# Tuning a nanobody against ribosomal protein uL18

The surface this nanobody covers on uL18, a protein of the bacterial large ribosomal subunit, is a sheet of strands bordered by helices and loops. Tyrosines and small side chains line the sheet, with arginines along one edge and several glutamates along another.

Target sequence: MGLYKKVNRNEKRLIRHKRIRKKVFGTAERPRLCVYKSLKYIYAQIIDDEKGHTLVAASSLEPEIKSRLTSTKSIEAAQYIGRVIAERAKEKGITKVVFDRGGYPYHGRVKALADAAREAGLEF

Starting nanobody: EVQLVESGGGVVQPGGSLRLSCAASGFTFNNYYDYWYRQAAGIERELIASILPGGRTSYVDSVKGRFTISRDNSENTMYLQMNSLRAEDTGLYYCARVVFDPGYYDELYEYWGQGTLVTVSS

Structure prediction before any mutation:
């Protein structure tokens, strides 16, 4: 079994993401909330870039989250993941983040995730 | 070259236990989403357990309390401990790994093992 990387569109996103990363850096005090979307799932991570550690993660691939969603890649899924990542962040004492849109446009699912995270108490 | 190799499958009686292992090699990052799927004959694959970066685990209801996913990063191995096995747990079990590292060339890739067969029969 193998995995094929196939992507003109993804390459453009990666270029945009590299530009964002020059300006967006997470610390232990204010870690980086990063968003990624695949064809099937939404992923969110809160990362301490100084240590290279993921402090908190959430994804619509998680069986317990997937079971609560009609779709794992919808606006509703993005909102749910935004609430979950914020709740998990608060469990770890994290309330302030710097947002990294992952090279995606700030609208649709990315915006929905960010809005839900703010509504759930993350400051950025 | 990256590889995932499952082991530990076999034939067990209902109520028995098995521990599946998934040895990972060739990976150079430690930010993984790891999980197990299973597939019974004639049925679509079912994602049954996940372990996220940071160690948080999640399970489908049908295995919660009976199965435990874990990961030993120092040995590059993930595990599925299966207790209180039932006939409906019979199937081919695959480990999978998603590599995600913003800024890395392989930004999100899913790797699969070839599967290990679990048969629960009286």
């Amino acid at each position: 079994m193998g995995l094929y990387k196939k992507v003109n569109r993804n390459e453009k996103r990666l270029i945009r993401h590299k530009r964002i990363r020059k300006k967006v850096f997470g610390t232990a005090e204010r870690p980086r909330l990063c968003v990624y979307k695949s064809l099937k799932y939404i992923y969110a991570q809160i990362i301490d870039d100084e240590k290279g550690h993921t402090l908190v993660a959430a994804s619509s691939l998680e069986p317990e989250i997937k079971s609560r969603l009609t779709s794992t890649k919808s606006i509703e899924a993005a909102q749910y993941i935004g609430r979950v990542i914020a709740e998990r962040a608060k469990e770890k004492g994290i309330t302030k983040v710097v947002f990294d849109r992952g090279g995606y446009p700030y609208h649709g699912r990315v915006k929905a995730l960010a809005d839900a995270a703010r509504e759930a108490g993350l400051e950025f | 070259e990256v590889q995932l190799v499952e082991s530990g499958g076999g034939v067990v009686q209902p109520g028995g236990s098995l521990r599946l292992s998934c040895a990972a090699s060739g990976f150079t990052f430690n930010n993984y989403y790891d999980y197990w799927y299973r597939q019974a004959a004639g049925i679509e694959r079912e994602l049954i357990a996940s372990i996220l970066p940071g160690g948080r685990t999640s399970y489908v209801d049908s295995v919660k309390g009976r199965f435990t996913i874990s990961r030993d990063n120092s040995e590059n191995t993930m595990y599925l401990q299966m207790n209180s096995l039932r006939a409906e747990d019979t199937g081919l079990y695959y480990c999978a790994r998603v590599v995600f590292d913003p800024g890395y060339y392989d930004e999100l890739y899913e790797y699969w093992g070839q599967g290990t067969l679990v048969t629960v029969s009286s």

All structures and effects on binding here are a model's predictions, presumably reasonable but not measured. Each trial mutates the best design so far, called the baseline. Numbering runs sequentially along each chain rather than following an antibody scheme.

## N to T at position 31, S to H at position 58

What do these mutations in CDR1 and CDR2 do? The modelled interaction gets much weaker. Binder N31 hydrogen-bonds to target T54, while binder S58 sits against target E62 and E64 and bonds to the E64 backbone. Their replacements only graze the surface, so either could be responsible.

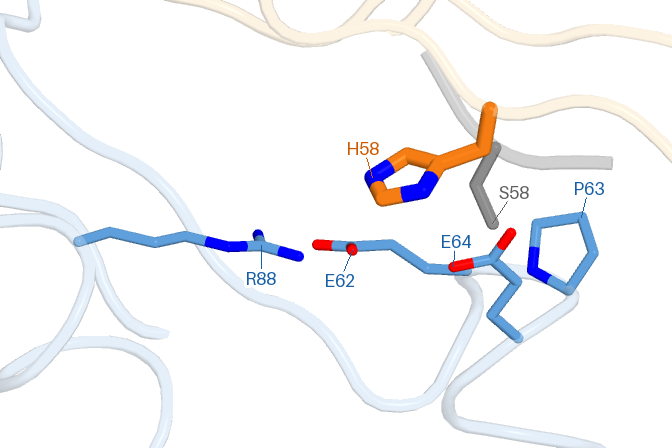
S to H at position 58, with the old side chain gray, the new one orange, and target E62, P63, E64 and R88 blue. Each close-up shows one of several predicted models, with close polar atoms joined by dashes; the discussion ignores those that don't recur across predictions.

## F to M at position 100

Can methionine stand in for this CDR3 ring? It is predicted to be harmless, and the baseline stays. The side chain keeps target Q45 and trades Y36 for Y43, suggesting that a flexible hydrophobic group also suits this patch.

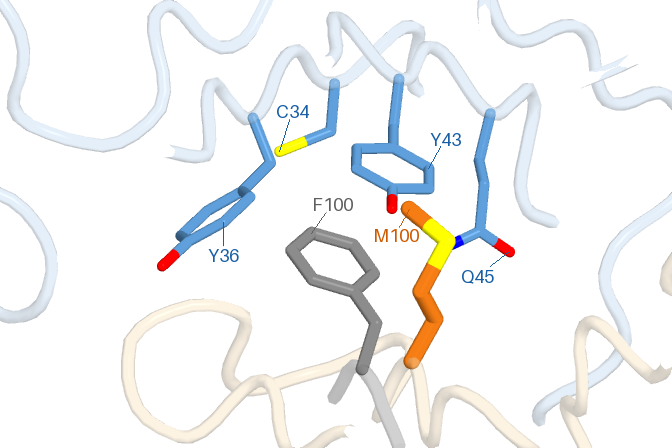
F to M at position 100, beside target Y36, Y43 and Q45.

## Y to F at position 35

Does this CDR1 hydroxyl matter? Removing it leaves the prediction level, so tyrosine stays. The pose shifts, but both rings rest on target L61, a contact that needs no hydroxyl.

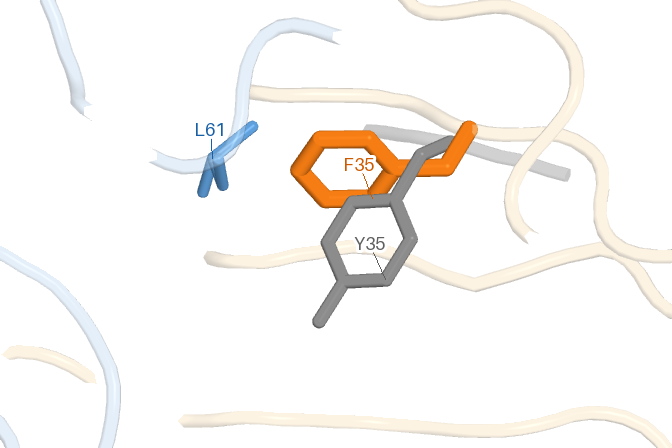
Y to F at position 35, beside target L61.

## S to K at position 58, E to M at position 110

How does this more positive variant fare? It comes out far behind in the prediction. Binder K58 forms a salt bridge with target E64, but loses serine's backbone bond and brings positive charge near target R88. The pose shifts. Position 110 has no lasting contact either way, making lysine the likelier cause.

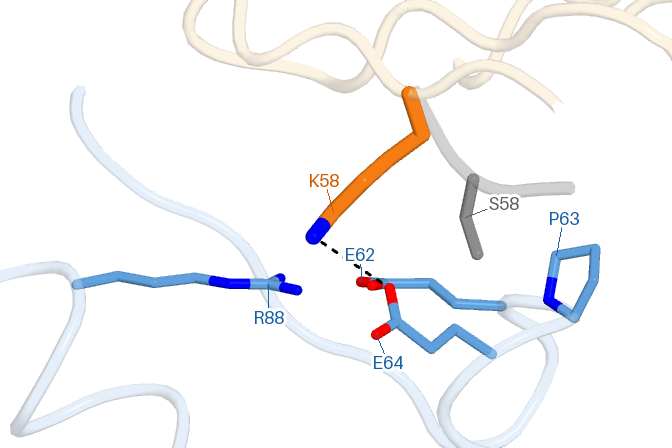
S to K at position 58, among target E62, P63, E64 and R88.

## S to R at position 58, L to F at position 108

What about larger side chains in CDR2 and CDR3? Together they are predicted to be very harmful. In the baseline, binder L108 lies against target Y36, S38 and Y43, and binder S58 against the glutamates. The variant cannot be placed reliably, so no new contacts explain the result.

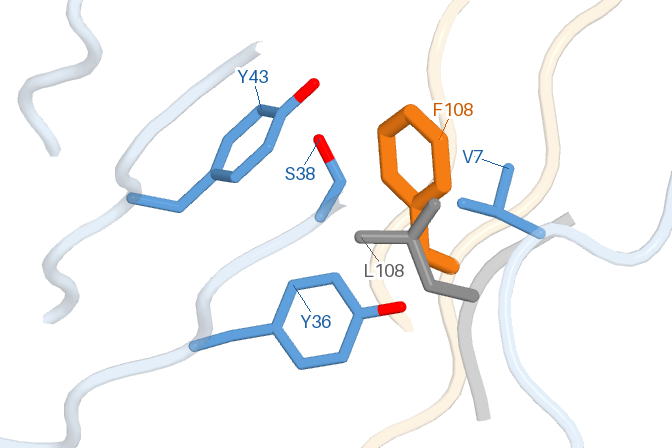
L to F at position 108, with target Y36, S38 and Y43.

## P to S at position 53, P to A at position 102

What happens when two prolines go? The prediction is about the same, and neither mutation is kept. Although the pose shifts, serine touches target T54 as proline does. Alanine at 102 remains peripheral, brushing target R21 instead of R32.

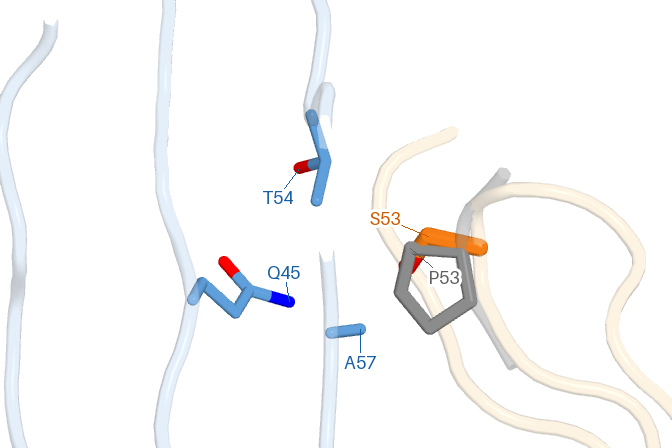
P to S at position 53, near target Q45, T54 and A57.

## P to N at position 102

How does asparagine do at this CDR3 site? The modelled interaction gets stronger, giving a new baseline. Where proline only skims target R32, asparagine settles against target I47. The pose shifts, and binder D106 reaches target H17 and forms a salt bridge with R32, though it also nears target D100. The benefit may come from reseating the loop.

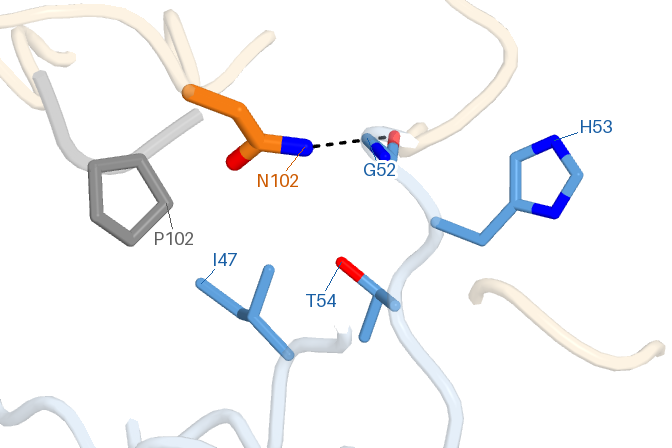
P to N at position 102, with the old binder laid onto the new pose, near target I47, G52, H53 and T54.

## L to D at position 52, G to W at position 103

What do an acid in CDR2 and a large ring in CDR3 bring? The pair is predicted to be helpful, and both join the baseline. Binder W103 bonds through its backbone to target R21, which glycine hardly reaches. Binder D52 looks less favorable, giving up leucine's packing and placing like charge beside target E62. However, binder Y33 gains hydrogen bonds to target E62 and the backbone of A58 and S59. Neither mutation can take the credit alone.

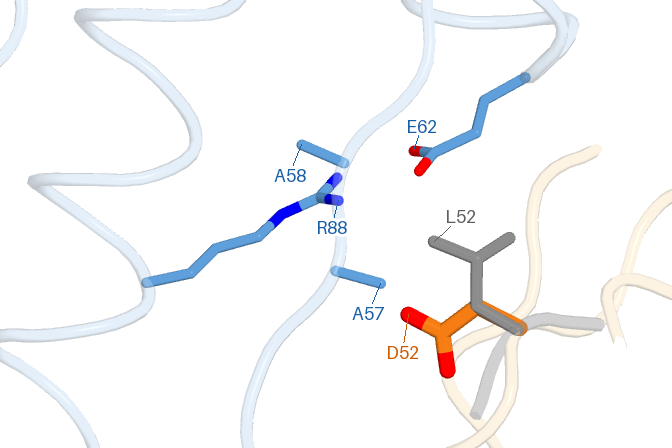
L to D at position 52, near target A57, A58, E62 and R88.

## E to N at position 110

Does this CDR3 charge count? Removing it makes little difference to the prediction, and the baseline stands. Neither side chain holds a consistent contact with the target.

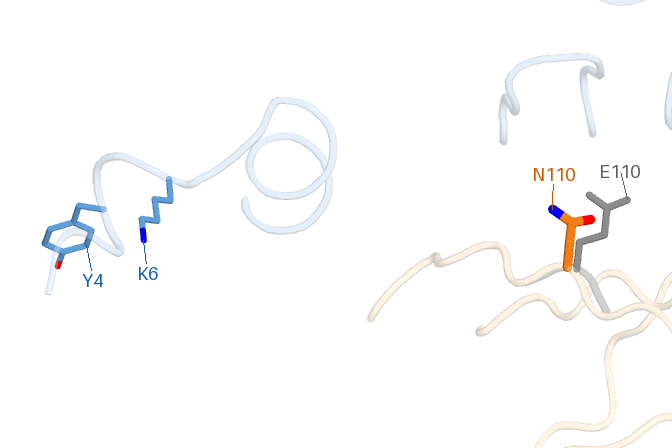
E to N at position 110, with target Y4 and K6.

## R to S at position 56, Y to K at position 109

What if a positive charge moves from CDR2 to CDR3? The modelled interaction gets weaker. Binder R56 lies against target R88 and forms a salt bridge with E91, while serine does neither. Position 109 stays unengaged, so the lost arginine contacts are the likelier explanation.

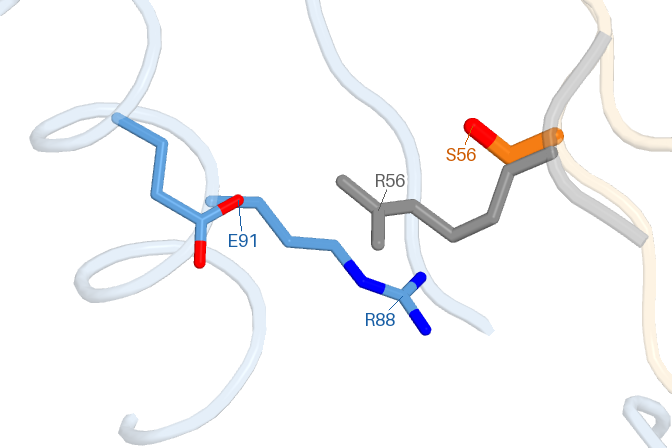
R to S at position 56, beside target R88 and E91.

## S to Y at position 58, N to P at position 102

How does a new tyrosine combine with the original proline? The design falls far behind in the prediction. Binder Y58 gains a hydrogen bond to target R88 but loses serine's bond to target E64. In the current baseline, binder N102 touches target I47 and bonds to R21, R32, Y36 and T54. Proline gives up that network and the pose shifts, so both sites may contribute.

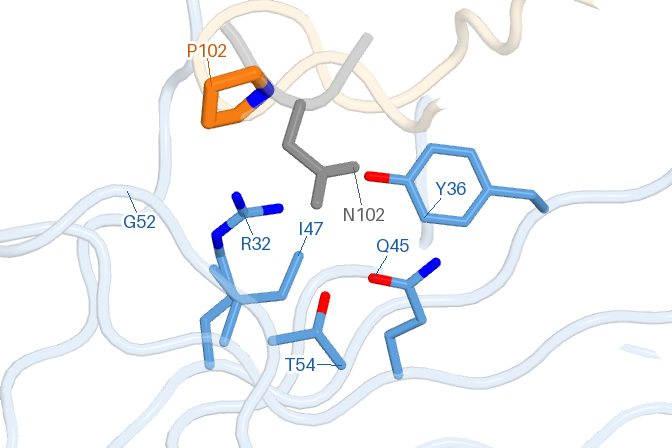
N to P at position 102, among target R32, Y36, I47 and T54.

## S to D at position 58, F to L at position 100

What about aspartate paired with leucine? This combination is predicted to be very harmful. Binder D58 keeps the bond to the target E64 backbone, but sets a negative charge beside E62 and E64. Binder L100 loses target Y36 while retaining Y43 and Q45. Since methionine is tolerated at 100, repulsion at 58 seems the better explanation.

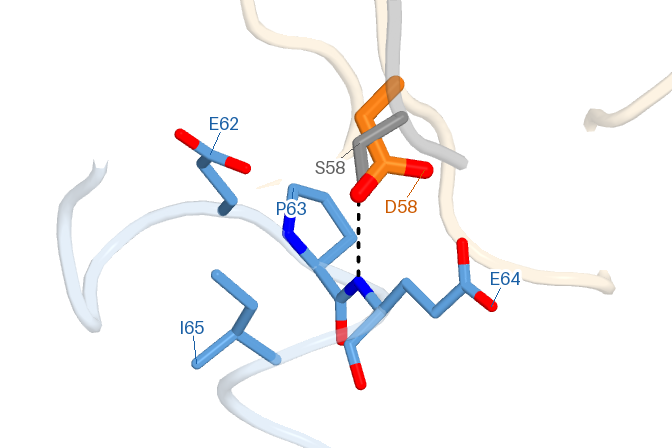
S to D at position 58, beside target E62, P63 and E64.

## N to F at position 102, E to F at position 107

What do two more rings do in CDR3? They come out level in the prediction and are not kept. Binder F102 retains target I47 and its backbone bonds to R21 and R32, while binder F107 adds target N10 to the existing L14 contact. Extra packing may offset lost polar contacts, including two salt bridges from binder D106.

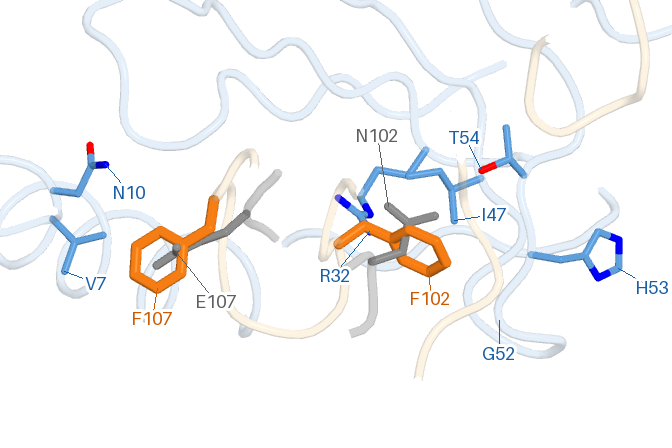
N to F at position 102 and E to F at position 107, with target N10, R32, I47 and H53.

## V to W at position 98, L to F at position 108

How does enlarging these hydrophobic CDR3 residues play out? It is predicted to be harmful. Both still touch target Y43, and position 108 keeps Y36. Yet the pose shifts and binder Y33 loses its bonds to the target backbone at A58 and S59, suggesting that the bulk displaces neighboring contacts.

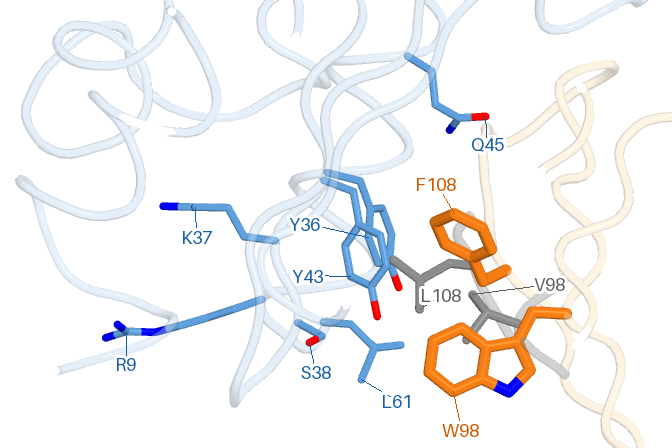
V to W at position 98 and L to F at position 108, near target Y36, S38 and Y43.

## Y to W at position 33

Can tryptophan replace this CDR1 tyrosine? The mutation is predicted to be harmless, but is not carried forward. The larger ring covers the same patch plus target A58, perhaps compensating for the loss of tyrosine's hydrogen bonds.

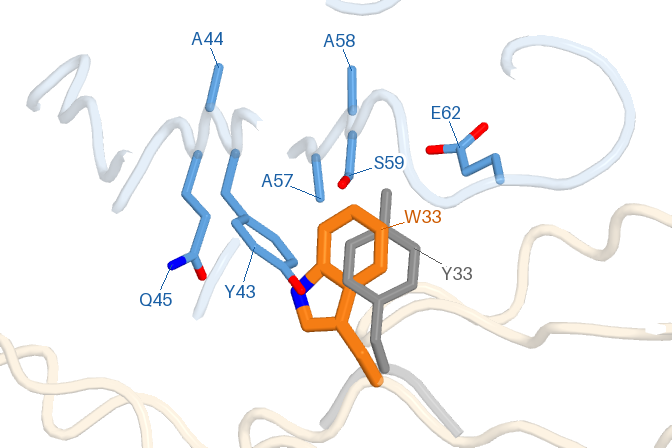
Y to W at position 33, among target Y43, A57, A58, S59 and E62.

## G to V at position 54, D to N at position 106

What follows from adding a side chain and removing a charge? The pair comes out ahead in the prediction and is kept. Binder V54 rests on target T54 and L55, where glycine has no stable contact. Binder N106 gives up salt bridges to target R21 and R32, but keeps H17 and hydrogen-bonds to D100, which aspartate would repel. Either the packing or the relieved repulsion could explain the gain.

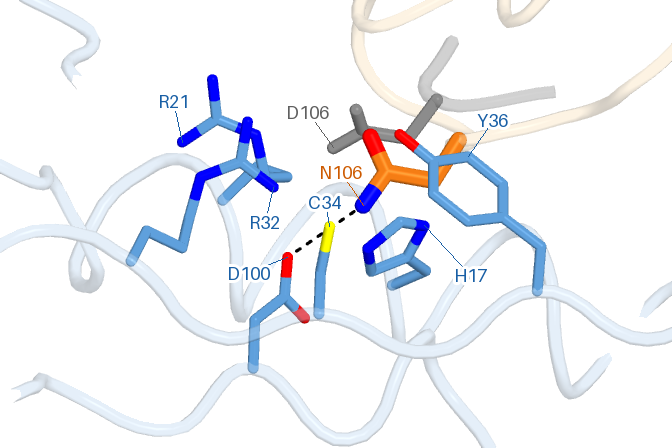
D to N at position 106, among target H17, R21, R32, Y36 and D100.

## The resulting design

The best design comes out far ahead of the start in the prediction. It carries L to D at position 52, G to V at position 54, P to N at position 102, G to W at position 103 and D to N at position 106.

Final sequence: EVQLVESGGGVVQPGGSLRLSCAASGFTFNNYYDYWYRQAAGIERELIASIDPVGRTSYVDSVKGRFTISRDNSENTMYLQMNSLRAEDTGLYYCARVVFDNWYYNELYEYWGQGTLVTVSS

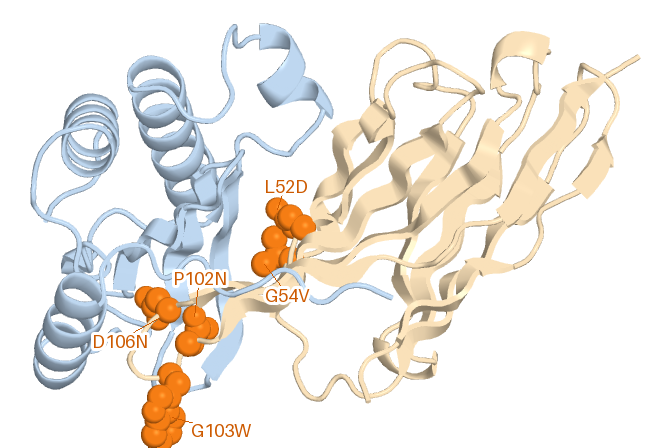
The final complex, with the target pale blue, the binder pale orange and side chains that differ from the start as orange spheres.

## What uL18 wants from a binder

Across the sheet and its neighboring loop, the predictions favor aromatic residues at binder positions 33 and 35 and hydrophobic ones at 98, 100 and 108. Avoid enlarging 98 and 108 together.

In CDR3, they favor a residue at 102 that reaches target I47, with asparagine the only individually demonstrated gain. A neutral hydrogen-bonding side chain at 106 appears to suit target D100. That choice, like binder V54, D52 and W103, is supported only as part of a pair.

In CDR2, the predictions favor keeping arginine at 56 for target E91 and a small, uncharged serine at 58 against target E62 and E64. Every larger or charged replacement at 58 accompanies much weaker predicted binding, although each comes with a second mutation.